Side-chain replacements in a nanobody designed against ribosomal protein S24e

The starting design was a nanobody (VHH) modelled against 30S ribosomal protein S24e from Methanomicrobiaceae. It sat across a helix and the N-terminal strand of the target, touching it with all three CDR loops. Nothing was measured in the laboratory: every structure and outcome described here came from computational prediction.

Target sequence: MTTIDINFTKYEESVEMKRKDIEFTLNFEGAIPARKDILDEISLCYGAPQELVALDKLRTVRGKKQANGKARIYPDSQTMKRCEKKPRK

Starting nanobody sequence: EVKLVESGGGLVQPGGSLRLSCAASGFPVSGAVVGWYRQTPGKQRDLVADINVPGGTYYGDSVKGRFTISRDNTKNTVYLQMNSLKPEDTAVYYCARIQRIGGDDYNYWGQGTQVTVSS

Predicted complex (target, then binder):
Amino acid sequence: MTTIDINFTKYEESVEMKRKDIEFTLNFEGAIPARKDILDEISLCYGAPQELVALDKLRTVRGKKQANGKARIYPDSQTMKRCEKKPRK
Amino acid sequence: EVKLVESGGGLVQPGGSLRLSCAASGFPVSGAVVGWYRQTPGKQRDLVADINVPGGTYYGDSVKGRFTISRDNTKNTVYLQMNSLKPEDTAVYYCARIQRIGGDDYNYWGQGTQVTVSS
Repeated sequence: MTTIDINFTKYEESVEMKRKDIEFTLNFEGAIPARKDILDEISLCYGAPQELVALDKLRTVRGKKQANGKARIYPDSQTMKRCEKKPRK
Repeated sequence: EVKLVESGGGLVQPGGSLRLSCAASGFPVSGAVVGWYRQTPGKQRDLVADINVPGGTYYGDSVKGRFTISRDNTKNTVYLQMNSLKPEDTAVYYCARIQRIGGDDYNYWGQGTQVTVSS
């Protein structure tokens, strides 16, 4: 059985913008999960459409099958467009 | 290692109440979707209720208004308060950490606790 664990470690909410700032750790035994699978899991866990989630590039942990991630969840696409500059790739 | 242990099942009369507990280890219950499924012999496990990371809850139509899911983050435990129990609620109840990432359909499951509603 291959296991993948995502653990949400930080949650902050902006009252003005209703934006949720999240941090998480990802533990995996095989290949690093695809970006869209991570977005789907965030959508499941927070009850939000994935198109309203801005997911930063994962930061892998040296010597471990582990990565750290950050994301922002927006209330609507107009707010997201206004707050997100050009993609931060 | 992710581990879930259910307790609190038993025999109860129709109209009675039970509180199920799911003690979790290996992850914080506040950082995952944790829920309850139930299964009768020969049938698939049905989602009863879950609680997501910010604390939002979901209930199946047949239990809405009668069951309440909650969690205690200091005890790393999720609860299912079951009121107004009916014979149709008779099943094995499983606690699960619900996860869909990685293409694996496997939730992490507890061993289950039997709930029997009978007059």

Residues are numbered sequentially along each chain, not by an antibody scheme. In CDR1, V33 lay against L44 and C45 of the target helix. In CDR2, N52, V53 and P54 together covered target C45 and Y46, and V53 made a backbone-to-backbone hydrogen bond with C45. CDR3 spanned strand and helix: R97, Q99 and Y108 made polar contacts along target I4, D5 and I6, the backbones of R100 and I101 bonded to target E41, and Y106 touched target M1. Each trial made one replacement in the incumbent, the best design so far, and was judged against it.

Trial 1 made the replacement I101K in CDR3, and the variant underperformed the starting design in silico. The isoleucine had nestled among target I4, P33, D37, I38 and E41. With lysine, the nanobody could not be placed reliably. Two nearby acids might seem to invite a positive charge, but the site probably depended more on nonpolar packing.

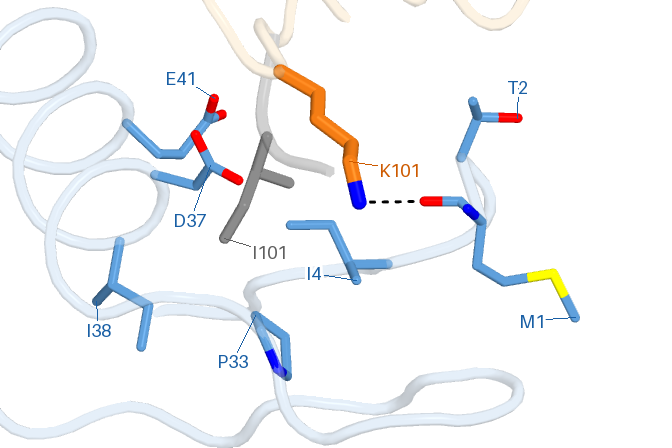
The I101K site, with the old side chain in gray, the new one in orange and target residues, including I4, P33, D37, I38 and E41, in blue. These views use one predicted model apiece and draw its polar contacts as dashes; only those that persist from model to model count as bonds in the text.

In trial 2, N52V in CDR2 was predicted to weaken binding severely. The asparagine had rested against target C45, and the valine variant gave no dependable pose to compare. Valine branches close to the backbone and lacks an amide, so it may have disturbed the shape of the loop, though the original contact alone did not explain so large a loss.

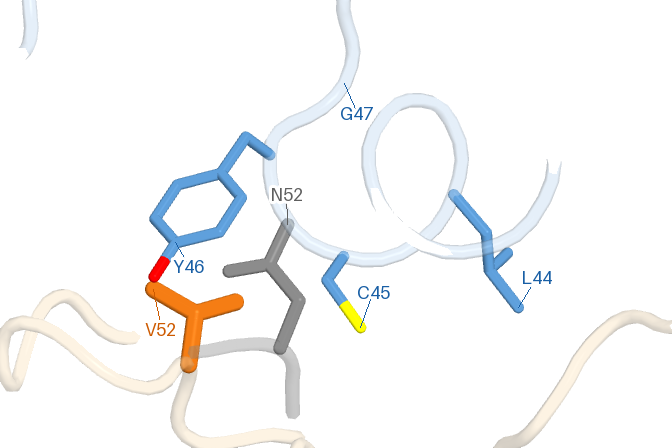
N52V beside target L44, C45, Y46 and G47.

Trial 3 tested P54F, also in CDR2, which underperformed by a wide margin in silico. The proline had leaned on target Y46, whereas the variant's position on the target was uncertain. Proline restricts the backbone and takes up little room. Phenylalanine could in principle stack with a tyrosine, but here it probably cost the loop its rigidity or added too much bulk.

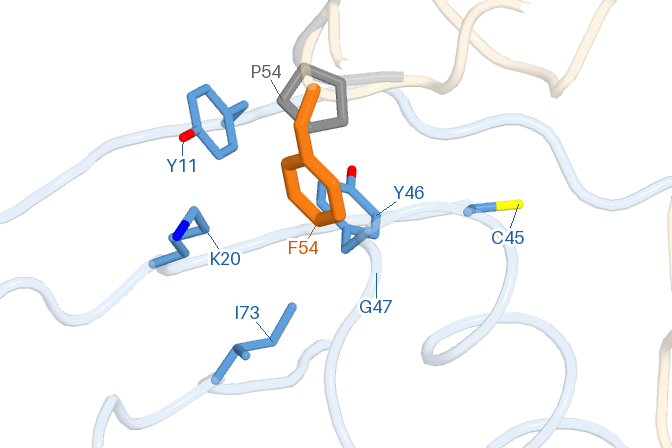
P54F laid onto the earlier design's pose, near target Y11, K20, C45 and Y46.

R97V, in CDR3, followed in trial 4 and was predicted to weaken binding greatly. The arginine had formed a salt bridge with target D5 and a hydrogen bond to the backbone of target I6. A short, nonpolar valine can supply neither, which may be why no credible complex emerged. The starting design remained the incumbent.

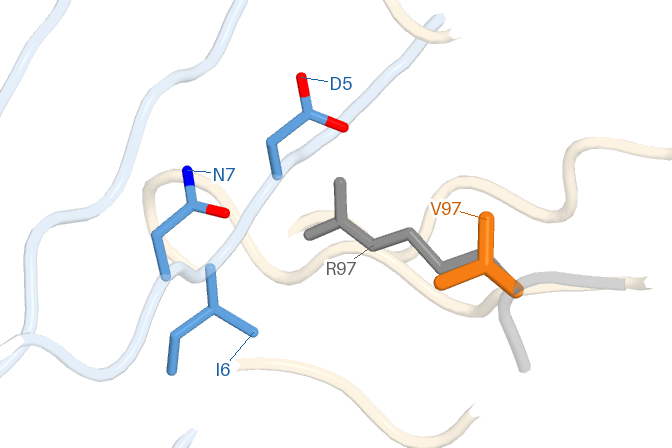
R97V overlaid on the earlier design's pose, with target D5, I6 and N7.

Trial 5 introduced V53I in CDR2, and this variant far outperformed the incumbent in silico. Isoleucine kept the backbone bond to target C45 and the packing against C45 and Y46, and it also reached F8 on the target strand. One extra carbon apparently let a single side chain join nonpolar surfaces on both helix and strand. Binder Y106 lost its contact with target M1. V53I was carried forward.

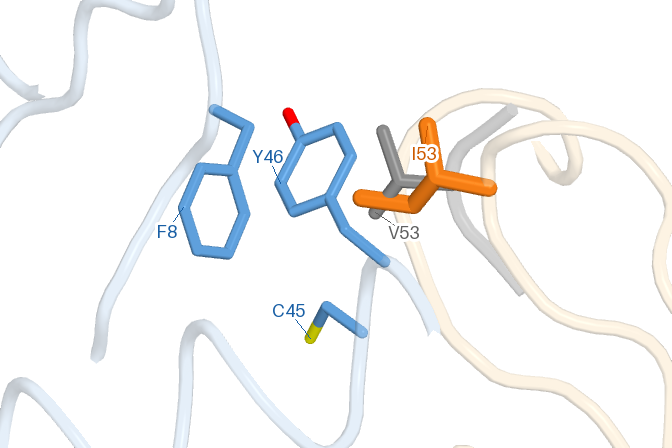
V53I among target F8, C45 and Y46.

In trial 6, the CDR1 replacement V33L was predicted to strengthen binding. Leucine touched the same target residues as valine, L44 and C45, while binder Q99 gained a hydrogen bond to target D5. The longer side chain may have fitted the nonpolar face of the helix more snugly, although its unchanged partners left the cause uncertain. The incumbent now carried V33L and V53I.

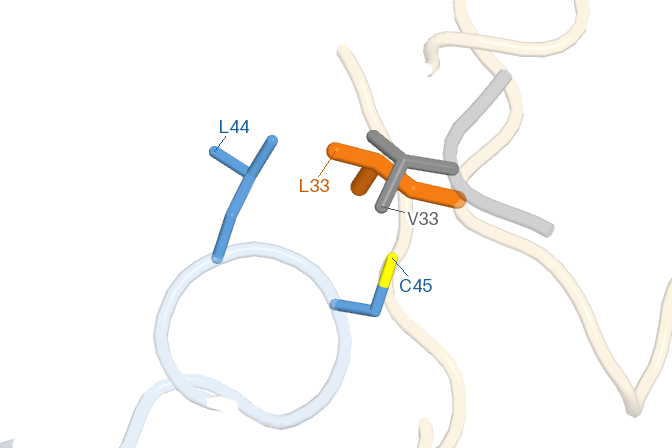
V33L next to target L44 and C45.

Trial 7 made the replacement I53L, which underperformed in silico. Leucine retained the contacts with target F8, C45 and Y46, including the backbone bond. Elsewhere, however, binder L33, R100 and I101 lost their packing against target C45, L44 and D37 respectively, while binder Y106 picked up target I4. The two side chains differ only in where they branch, so a change in shape plausibly altered how the other loops were seated.

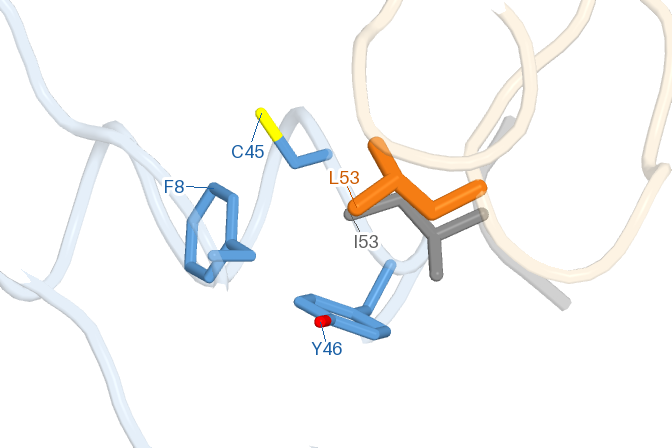
I53L with target F8, C45 and Y46.

With R97L in trial 8, binding was predicted to weaken sharply. In this incumbent the arginine bonded to target N7 as well as to D5 and the I6 backbone, and the leucine variant could not be positioned with any certainty. Leucine is longer than valine yet also fared very poorly, which suggested that this stretch of strand called for polar partners.

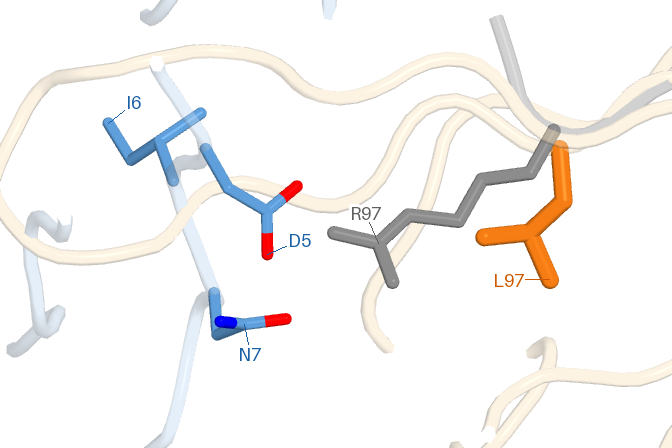
R97L laid onto the earlier design's pose, beside target D5, I6 and N7.

Trial 9 placed Q99R in CDR3, and the result underperformed the incumbent in silico. The glutamine had hydrogen-bonded to target D5 and to the backbones of I4 and I6, and had also packed against I6. Arginine kept only the bond to I4 and formed no salt bridge with D5. Binder R100 and I101 lost some packing, although P54 gained target K20. A compact amide, able both to donate and to accept hydrogen bonds, seemed a better match for the strand than a long, charged donor.

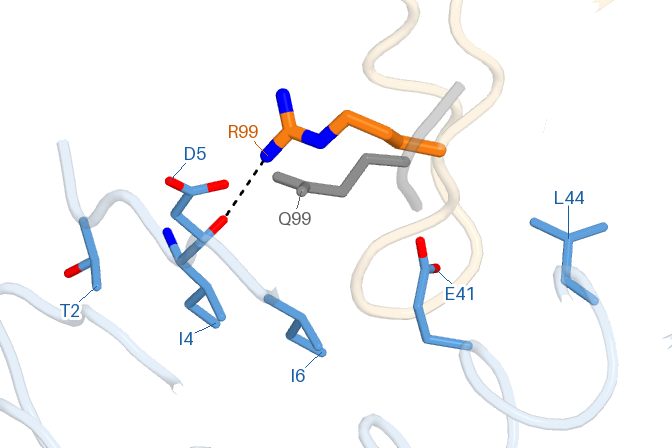
Q99R and its surroundings, including target I4, D5, I6 and E41.

Trial 10, I53V, restored the starting residue and was predicted to weaken binding. Valine still held target C45 and Y46 but fell short of F8, and binder I101 lost touch with target I38. This mirrored trial 5, now with L33 present, and supported the inference that reaching F8 helped, provided the side chain also had a suitable shape. I53 stayed.

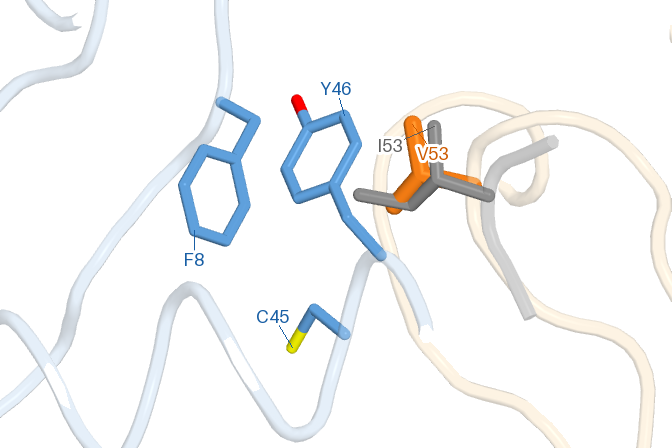
I53V shown against target F8, C45 and Y46.

In trial 11, G31W in CDR1 left predicted binding about the same. The glycine had only grazed target F8, whereas tryptophan lay against target T9. Binder Y106 gained target I4, but R100 lost target L44, and I101 lost target D37 and I38. The added contact on the strand may have been offset by those losses along the helix. The replacement was not kept.

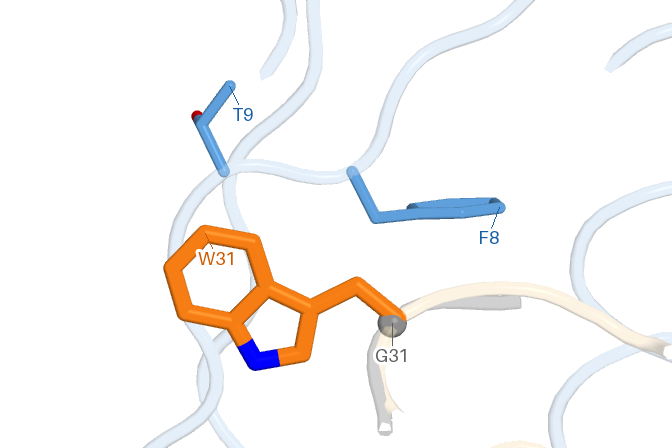
G31W near target F8 and T9.

Trial 12 tried Q99W, which underperformed heavily in silico. Tryptophan pressed against target D5 and I6 but made none of the glutamine's hydrogen bonds, and the nanobody moved on the target. Binder R97 lost its bond to the target I6 backbone, Y108 its bond to target D5, and I101 its contact with target I38. The bulky ring appeared to disrupt the neighbouring polar network too, which would explain why it cost more than arginine had.

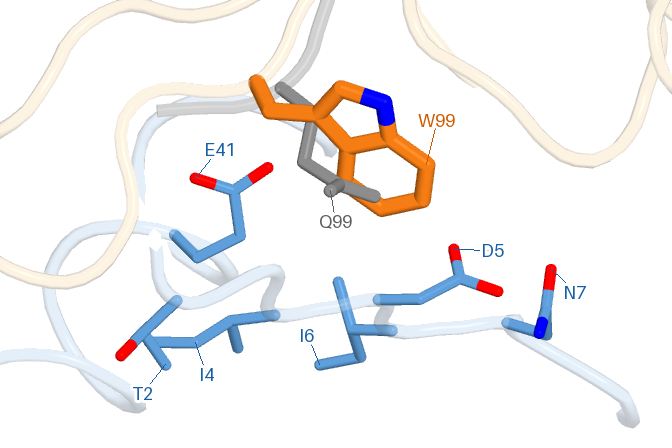
Q99W with target residues including I4, D5, I6 and N7.

The CDR3 replacement R100I, in trial 13, was predicted to weaken binding substantially. The arginine had lain against target L44 and bonded to target E41 through its own backbone. The variant yielded no trustworthy pose. Isoleucine could in principle make both contacts, so they did not explain the result, though its branching near the main chain may have distorted the loop.

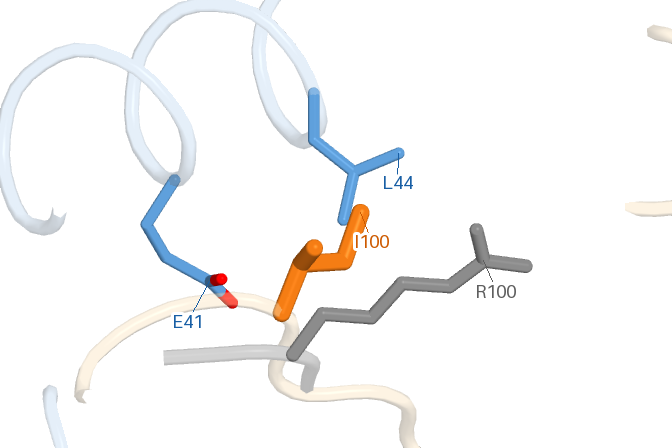
R100I superimposed on the earlier design's pose, with target E41 and L44.

Trial 14 made the replacement I101R, and the variant underperformed in silico. The isoleucine had been surrounded by target I4, I6, P33, D37, I38 and E41, but arginine touched only target L44. Both backbone bonds to target E41 disappeared, as did the bond from binder Q99 to target D5 and the packing of binder R100 against L44. As with lysine, a long charged side chain seemed ill suited to the space between strand and helix.

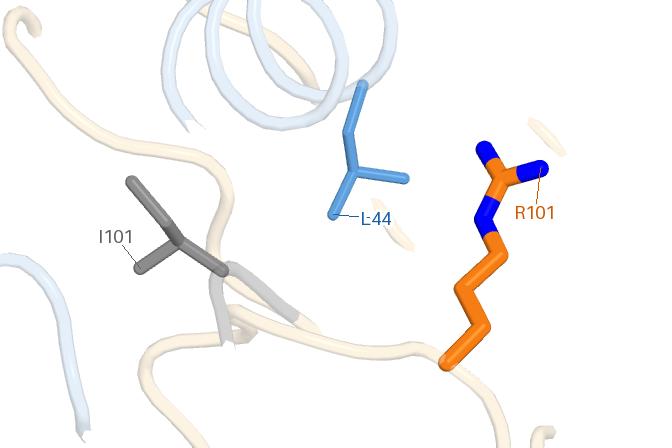
I101R beside target L44, with the old binder laid onto the new pose.

In trial 15, I101L performed about level with the incumbent in silico. Leucine preserved the backbone bond to target E41 and all the packing except that with target I38, while binder Q99 lost its bond to target D5. Set beside the lysine and arginine results, this implied that aliphatic character mattered more here than exact branching, in contrast to position 53. I101 was retained.

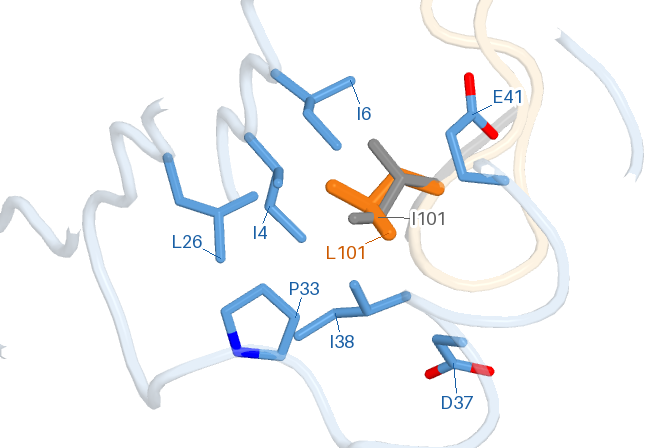
I101L among target residues including I4, I6, P33, D37, I38 and E41.

Trial 16 introduced G31L, which was predicted to strengthen binding. Where glycine had scarcely reached target F8, leucine packed against both F8 and T9, and binder I53 gained a contact with target Y11. Tryptophan had engaged only T9, so the benefit probably came from a moderately sized side chain that could settle against the F8 ring. G31L joined V33L and V53I in the incumbent.

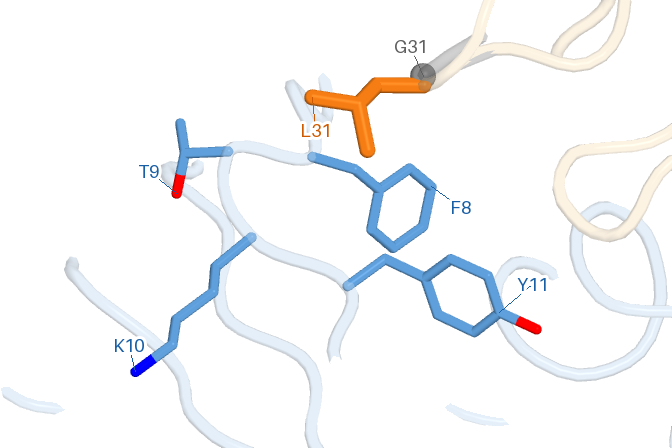
G31L alongside target F8, T9, K10 and Y11.

In trial 17, R97Y underperformed that incumbent in silico. Tyrosine kept a hydrogen bond to target N7 but gave up the salt bridge with D5 and the bond to the I6 backbone. Its polar tip may explain why the loss was milder than with valine or leucine, although those were judged against earlier incumbents. R97 stayed in place.

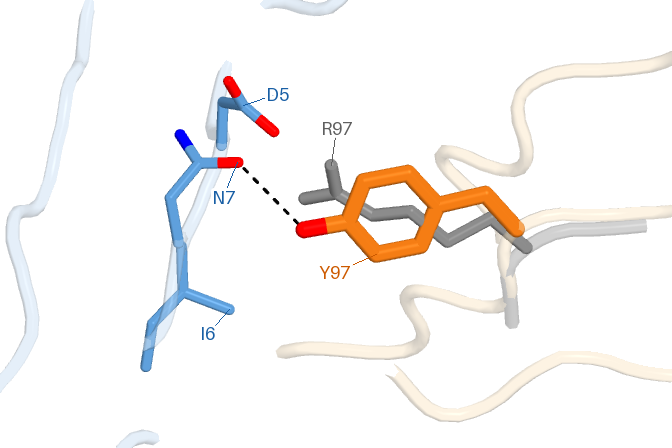
R97Y facing target D5, I6 and N7.

The best design overall carried G31L, V33L and V53I. It far outperformed the starting design in silico, and its interface was predicted with confidence.

Final nanobody sequence: EVKLVESGGGLVQPGGSLRLSCAASGFPVSLALVGWYRQTPGKQRDLVADINIPGGTYYGDSVKGRFTISRDNTKNTVYLQMNSLKPEDTAVYYCARIQRIGGDDYNYWGQGTQVTVSS

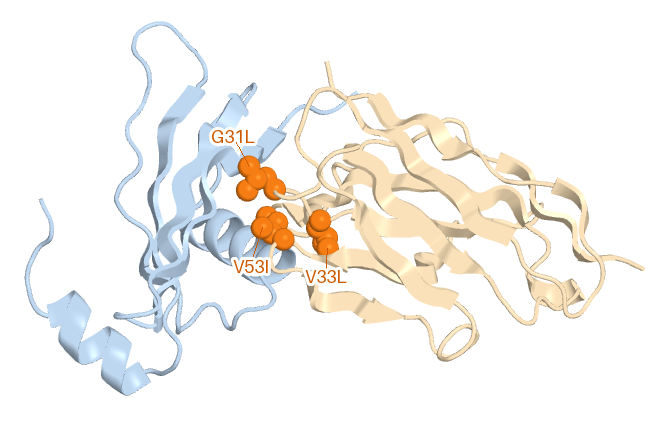
The whole final complex, with the target in pale blue, the binder in pale orange and the side chains that differ from the start as orange spheres.

Against this target, the predictions favored well-fitted aliphatic side chains in CDR1 and CDR2: leucine at 31 for target F8 and T9, leucine at 33 for target L44 and C45, and isoleucine at 53 to link target F8 and Y11 with C45 and Y46. In CDR3 they favored a polar network around target D5, I6 and N7, built from arginine at 97 and glutamine at 99 and joined by Y108, which was never varied. They also favored isoleucine or leucine at 101 against target I4 and I6, with the backbone of binder R100 bonded to target E41.

The changes to avoid, on the same predictions, were a positive charge at 101, loss of the arginine at 97, a larger side chain at 99, and valine or leucine at 53. N52, P54 and R100 were best left alone, though each was tested with only one alternative. Added bulk was favored only when it was aliphatic and met a nonpolar surface that it could fit.